# Minibinder variants against a Rieske domain protein

The target was a Rieske [2Fe-2S] domain-containing protein from Cyanophyceae.

Target sequence: MTFPFSATRRRLLFFAASFASTFGTAIAAFGQQSNNSIKQAKPRTDGFEPVVGPASILDEHGKVLTDKVLIVRNSANKKLVAVSPLCAHRNCVVDWKQEKQRFVCPCHGSEFATDGKVVKGPAERGLKPFEAKIENNRFLVKPL

Starting binder sequence: SMNKTLLAYIIQFEKILKELIRYTSDEKKKASFKHILRENKELKRKLKKIMAGNGSSKKAQRKSMLILKLFADLIRIAIRVVNA

Modelled complex:
């Protein structure tokens, strides 16, 4: 039995394939310009992995939201804050609330500190924290 | 042009997100799709601003490529949410 959500899910997957077919080469070329030396160099020994660049993304968009990490700048101390973008128990996309200096899960209203620890339930687990830095105009992250 | 094609994909993704929101019975997924929709509307706004100006300049092309990359990540996030 097929429900409208299942049909729409399939449509999303087909849409994603069409998008990748249309822009895959351009995205690969752009990413290669940003990350090329990392693919050709030996693996890093410091545990950092590249995610995206250029660093101006943060200034222009206010955040870096990727499938692996959410990076923001805490305006109070100017430091990068990086966490997994999905709340672990429900896979809800979290939002950064600068005025609270917290991540908020919109699904249940859970709140997380900048280190990913739960500050307000009902979430039982925090967000996976990352150390983030900018190197050669690219964002790099390391799991903490 | 790349910007026109990208805008068409952003608009189509907006429609898909609205359908996901409408048809999802899972309130957590619904909230996540609403968040992704807000982010996608911001990318649409920024791309339209680029297209209204000198869209062929090197600075404008660089901004459009950044929007393309961020949009690709939004699609990936939506797939993770829908499959969760």
């Amino acid at each position: 039995m097929t429900f409208p959500f299942s049909a729409t899910r399939r449509r999303l997957l087909f849409f994603a394939a069409s998008f990748a077919s249309t822009f895959g080469t351009a995205i690969a070329a752009f990413g290669q310009q940003s990350n090329n030396s990392i693919k050709q160099a030996k693996p890093r020994t410091d545990g950092f992995e590249p995610v995206v660049g250029p660093a101006s993304i943060l200034d222009e968009h206010g955040k870096v939201l990727t499938d692996k990490v959410l990076i923001v700048r805490n305006s109070a101390n100017k430091k990068l804050v990086a966490v997994s973008p999905l709340c672990a128990h429900r896979n809800c996309v979290v939002d950064w609330k600068q005025e609270k200096q917290r991540f908020v899960c919109p699904c249940h209203g859970s709140e997380f500190a900048t280190d990913g620890k739960v500050v307000k339930g009902p979430a039982e687990r925090g967000l996976k924290p990352f150390e983030a830095k900018i190197e050669n105009n690219r964002f790099l992250v390391k799991p903490l | 042009s790349m910007n026109k094609t990208l805008l068409a994909y952003i608009i189509q993704f907006e429609k898909i997100l609205k359908e996901l929101i409408r048809y999802t019975s899972d309130e957590k997924k619904k909230a996540s799709f609403k968040h992704i929709l807000r982010e996608n509307k911001e990318l649409k706004r920024k791309l339209k601003k680029i297209m209204a100006g000198n869209g062929s300049s090197k600075k404008a092309q660089r901004k459009s490529m950044l929007i393309l990359k961020l949009f690709a990540d939004l699609i990936r996030i939506a797939i993770r949410v829908v499959n969760a």

All structures were modeled, and every verdict on binding is a prediction drawn from them rather than a measurement.

## Binder helix 2 against target V93 and K63

Trial 1 made the binder mutation H35I, and predicted affinity was much higher. The histidine in helix 2 had rested against target V93 and D95 and hydrogen-bonded to the V93 backbone. Isoleucine kept both neighbors without that bond, and binder S32 gained packing against V93. A nonpolar side chain may have fitted better beside the valine. This variant became the parent sequence.

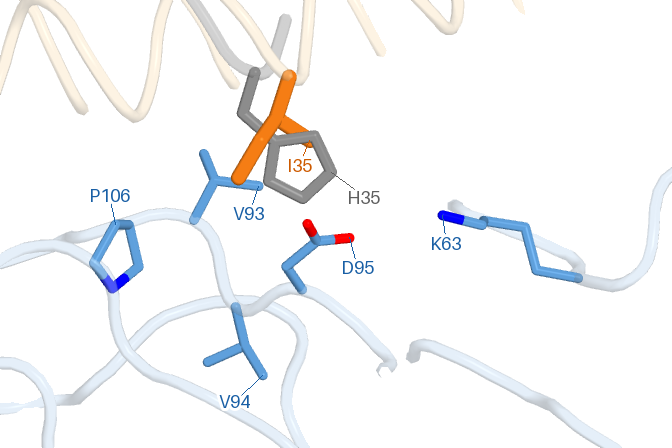
H35I near target K63, V93, V94, D95 and P106, with the old side chain gray, the new one orange and target residues blue. Only one of the repeated predictions is pictured each time, with dashes for its possible hydrogen bonds; the text counts only contacts that most of the models share.

Trial 2 tested E39Q, with a negative predicted effect. Binder E39 had formed a salt bridge with target K63 and touched target L65. Neutral glutamine stayed against K63 but lost the charge pairing and the L65 contact, either of which could have mattered.

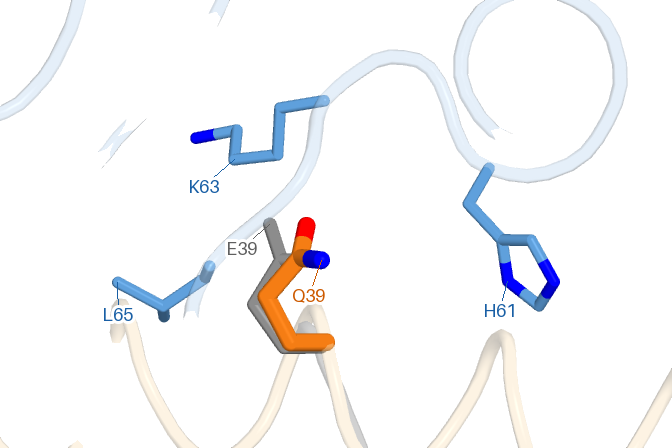
E39Q beside target H61, K63 and L65.

In trial 3, E39D also lowered predicted affinity. Aspartate preserved the salt bridge, but the shorter side chain no longer packed against target K63 or L65. Position 39 therefore seemed to need reach as well as charge, and glutamate stayed.

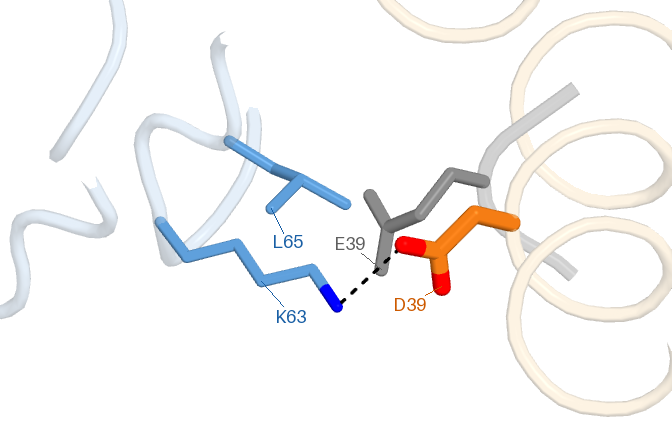
E39D with target K63 and L65.

## Binder helices 1 and 3 along the target's N-terminal helix

Trial 4 combined E19K, S32T, L68F and D73Y, and the predicted effect was negative. Binder K19 replaced a salt bridge to target R11 with neighboring positive charges, while T32 kept the serine's contacts with target V93. Binder F68 lost touch with target I27, and Y73 added a hydrogen bond to the backbone of target V51. No single mutation could be blamed, and none was kept.

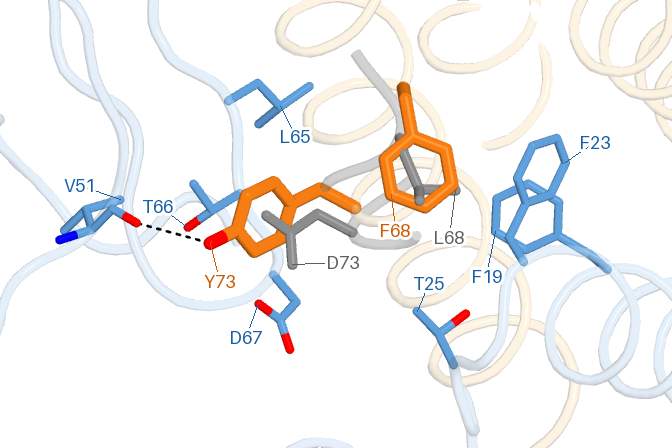
D73Y and L68F among target F19, F23, V51, T66 and D67.

Trial 5, F13V, left predicted affinity about the same. The phenylalanine in binder helix 1 had touched target L12 and F15. The smaller valine reached only F15, suggesting that the L12 contact from this position was dispensable.

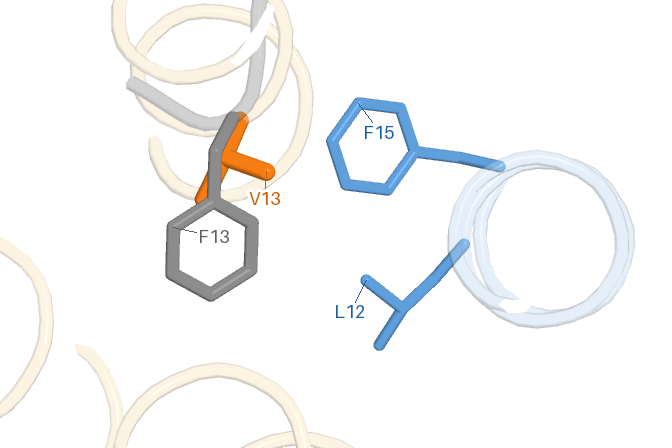
F13V next to target L12 and F15.

For F13M in trial 6, the predicted effect was again neutral. Flexible methionine reached both target L12 and F15, so an aromatic ring did not appear essential here. The parent sequence retained F13.

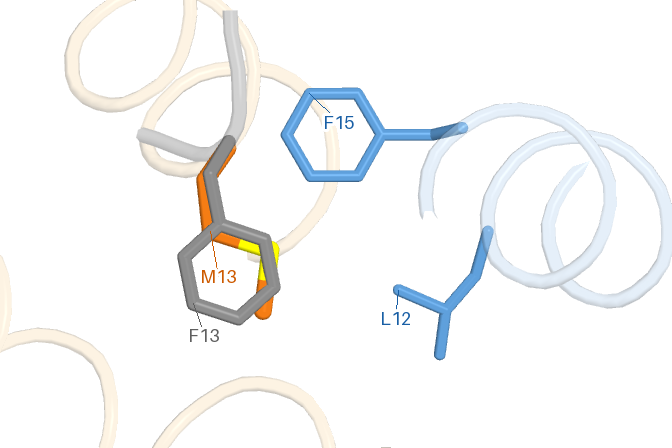
F13M next to target L12 and F15.

Trial 7 joined F13M with I77N, A78Q and V82Y, and predicted affinity was much lower. In binder helix 3, N77 gave up hydrophobic contact with target L65 and hydrogen-bonded to the target T66 backbone. Binder Q78 pressed against target L12, and Y82 added hydrogen bonds to the backbone of target F5 and R9. Packing against target P4 and V93 was reduced elsewhere. Since F13M alone had been tolerated, the larger or more polar helix 3 residues were the likelier cause, despite their new bonds. The set was discarded.

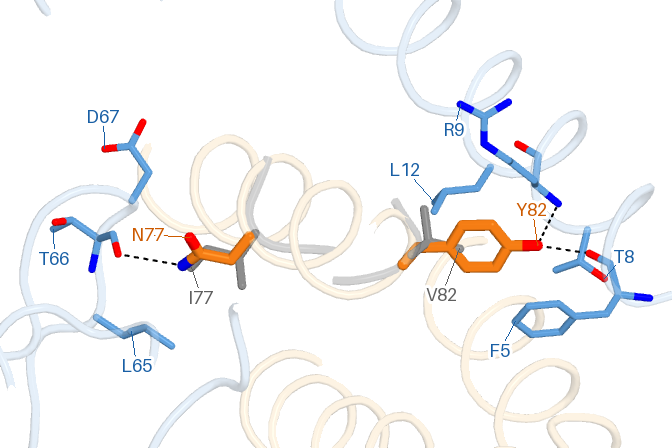
V82Y and I77N with target F5, R9, L12, L65, T66 and D67.

Trial 8 introduced E19R, with essentially no change in predicted affinity. The salt bridge to target R11 gave way to a pair of nearby positive charges. The contacts did not explain this tolerance, although the bridge may simply have contributed little. Binder E19 remained.

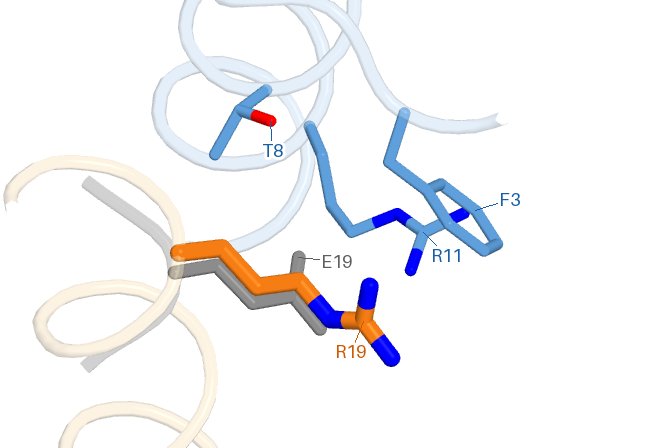
E19R near target F3, T8 and R11.

In trial 9, L68A had a positive predicted effect. The leucine in binder helix 3 had lain against target F19, F23 and I27, whereas alanine touched only I27. Binder M65 also reached I27, and binder A72 lost contact with F19. Removing bulk may have let the helices settle together more comfortably. A68 joined I35 in the parent sequence.

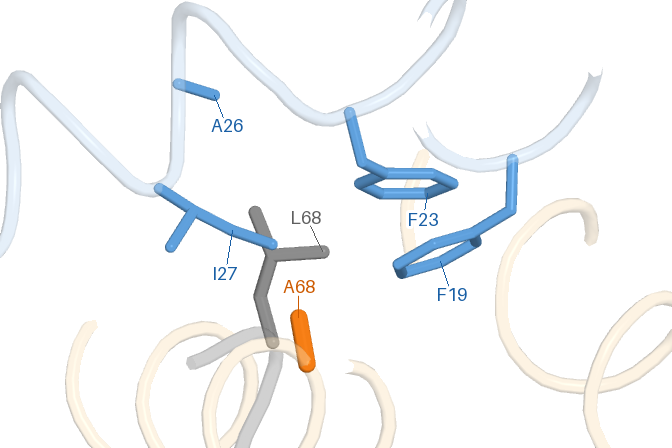
L68A facing target F19, F23, A26 and I27.

## The target's loops and aromatic face

Trial 10 reversed the first mutation with I35H, and predicted affinity was lower. Histidine regained its hydrogen bond to the target V93 backbone but lacked the contact isoleucine now made with target P106. Binder S32 and I36 also stopped packing against V93. Nonpolar packing again seemed worth more than this bond, and I35 stayed.

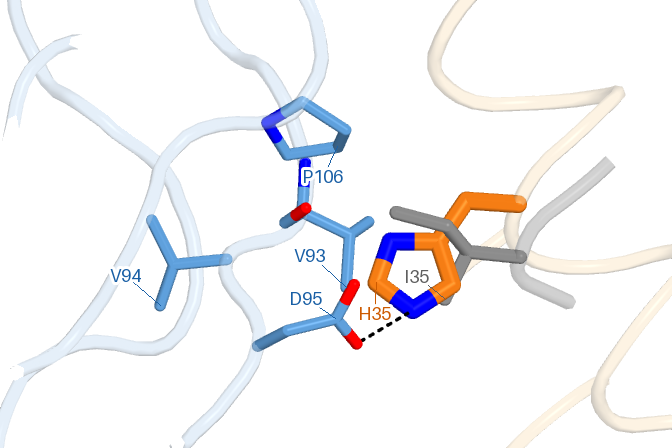
I35H beside target V93, V94, D95 and P106.

Trial 11 applied Y9M, F71I, R76F and I77L; together their predicted effect was negative. Binder M9 covered the same residues as tyrosine but lost the hydrogen bonds to target S18 and T22. Binder I71 no longer reached target F15, F76 stayed against target D67, and L77 gained contact with target P85, L86 and V93. The losses along the target helix may have outweighed the gains at the loops, and the set was dropped.

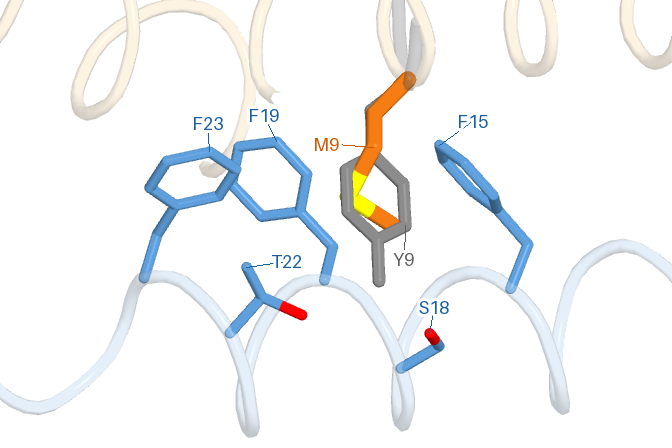
Y9M against target F15, S18, F19, T22 and F23.

With Y9L, S32P, K46N and R76Y in trial 12, predicted affinity was far lower. Binder L9 lost target S18 and T22 altogether. Binder P32 lost the hydrogen bond to target V93, and proline may also have strained helix 2. Binder N46 and Y76 remained at target H61 and D67, respectively. Positions 9 and 32 were plausible causes, though neither was isolated, and the parent sequence stood.

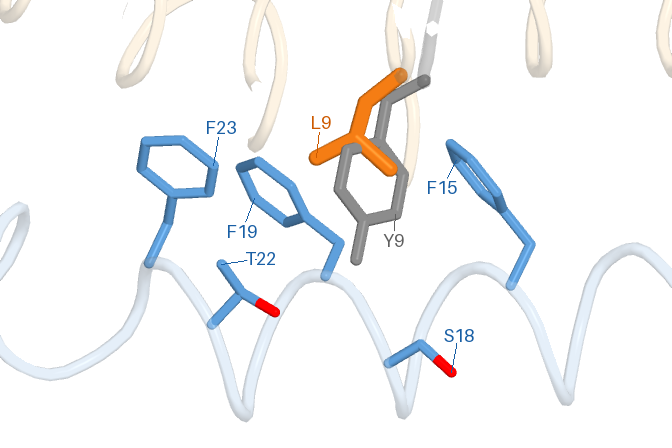
Y9L against target F15, S18, F19, T22 and F23.

## The surfaces around target F30 and R90

Trial 13 tested K69I alone, and its predicted effect was negative. Isoleucine kept the lysine's contact with target I27 and added target F30, which binder R62 and L66 also reached. Meanwhile, binder E39 slipped away from target L65. The mostly increased packing offered no clear explanation, and the variant was set aside.

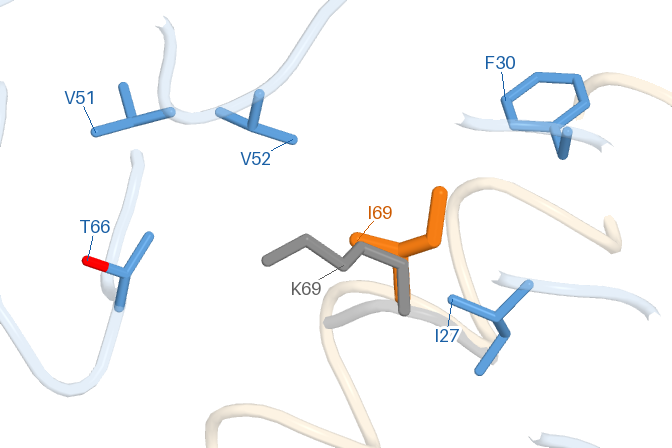
K69I among target I27, F30, V51, V52 and T66.

Trial 14 brought together L6P, K29Q, R62V and L66Y, and predicted affinity held roughly steady. Binder V62 and Y66 settled against target F30, with the tyrosine extending to target V52, G53 and P54. Binder Q29 stayed peripheral. In helix 1, P6 lost target F19, while binder M2 and T5 left target F23. Gains and losses may have canceled, and nothing was carried forward.

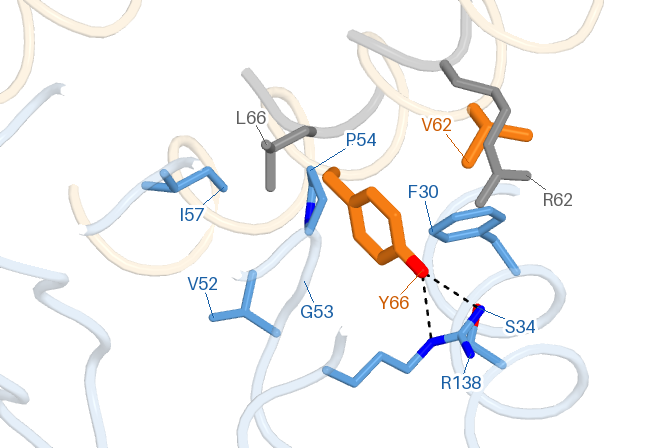
L66Y and R62V near target F30, V52, G53, P54 and I57.

Trial 15 combined K28D, I35H, K69I and I77L, and predicted affinity was higher. Binder K28 had placed a positive charge near target R90; aspartate formed a salt bridge with it and lay against target C92 as well as C107. Binder H35 restored the hydrogen bond to the target V93 backbone, I69 spread onto target F30, V52 and G53, and L77 added contact with V93.

Because I35H and K69I had each been unfavorable alone, turning repulsion into attraction at target R90 was an appealing explanation. K28D was not tested alone, however, so I77L or interplay among the mutations could also have contributed. All four entered the parent sequence.

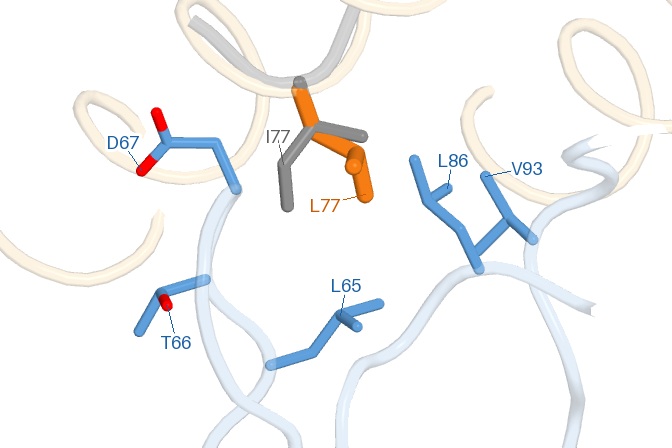
I77L with target L65, T66, D67, L86 and V93.

## Contacts with target H61, V93 and F19

The predicted effect of trial 16, comprising E19M, L43Y, L70V and D73N, was neutral. Binder M19 exchanged polar bonds to target T8 and R11 for packing, and Y43 gained a contact with target H61. Binder V70 remained against target I57 and H61, and N73 against target T66. The result was consistent with a tolerant position 19, but the mutations were not retained.

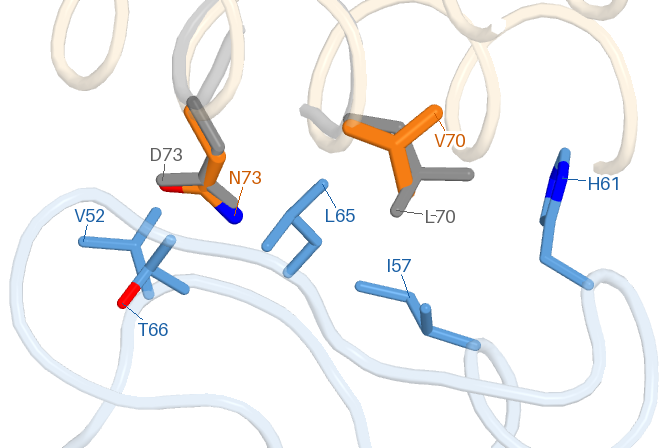
D73N and L70V beside target V52, I57, H61, L65 and T66.

Trial 17 made S32L, with a strongly negative predicted effect. Serine had nestled against target V93 and hydrogen-bonded to its backbone, whereas leucine only grazed that loop. Binder H35 lost its own bond to V93, and binder D28 lost target C92 and C107. The larger side chain, lacking a hydroxyl, probably disrupted the close approach of helix 2. Binder S32 was kept.

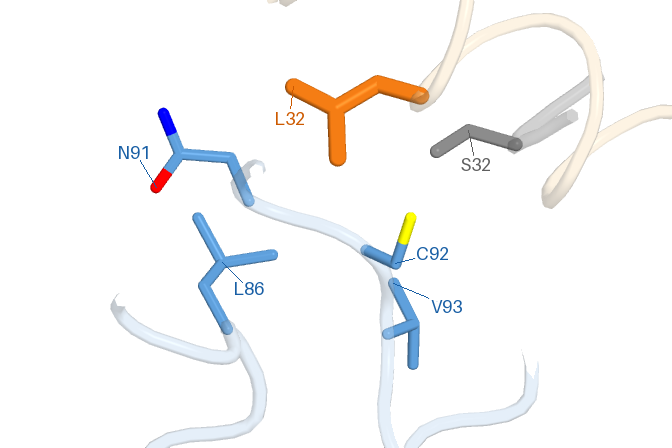
S32L near target L86, N91, C92 and V93.

In trial 18, A72I left predicted affinity about level. The binder's alanine had scarcely reached target F19 and I27, and isoleucine made firmer contact with F19. The site apparently accepted the added bulk without benefiting, so alanine stayed.

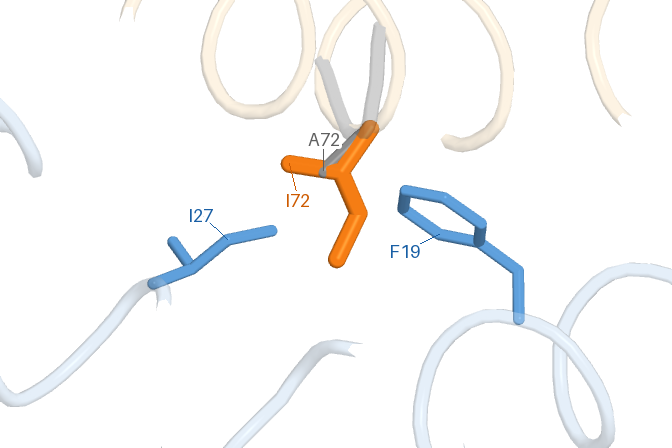
A72I with target F19 and I27.

## The whole interface

The best design came from trial 15, and its predicted affinity was much higher than that of the start. It carried K28D, L68A, K69I and I77L, with position 35 back at histidine.

Final binder sequence: SMNKTLLAYIIQFEKILKELIRYTSDEDKKASFKHILRENKELKRKLKKIMAGNGSSKKAQRKSMLIAILFADLIRLAIRVVNA

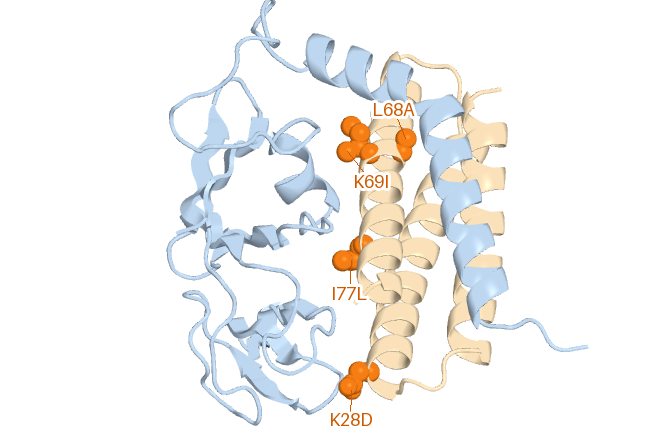
The whole final complex, with the target pale blue, the binder pale orange and side chains that differ from the start as orange spheres.

The predictions favored a binder that covered the target's phenylalanine-rich helix with nonpolar side chains at binder positions 13, 16, 20, 71, 75 and 79. Binder Y9 added hydrogen bonds to target S18 and T22, although it was only ever replaced alongside other mutations. Alanine was preferred to leucine at binder position 68, while positions 13, 19 and 72 tolerated the substitutions tried alone.

At the target's loops, the predictions favored a small hydrogen-bonding residue at binder position 32 and glutamate at 39 to reach target K63 and L65. The best combination also placed an acid at binder position 28, opposite target R90, and leucine at 77. Isoleucine beat histidine at binder position 35 in both direct comparisons, but was not tested with that combination. The predictions argued against leucine at 32, shortening or neutralizing binder E39, and assuming that extra contacts alone make a better interface.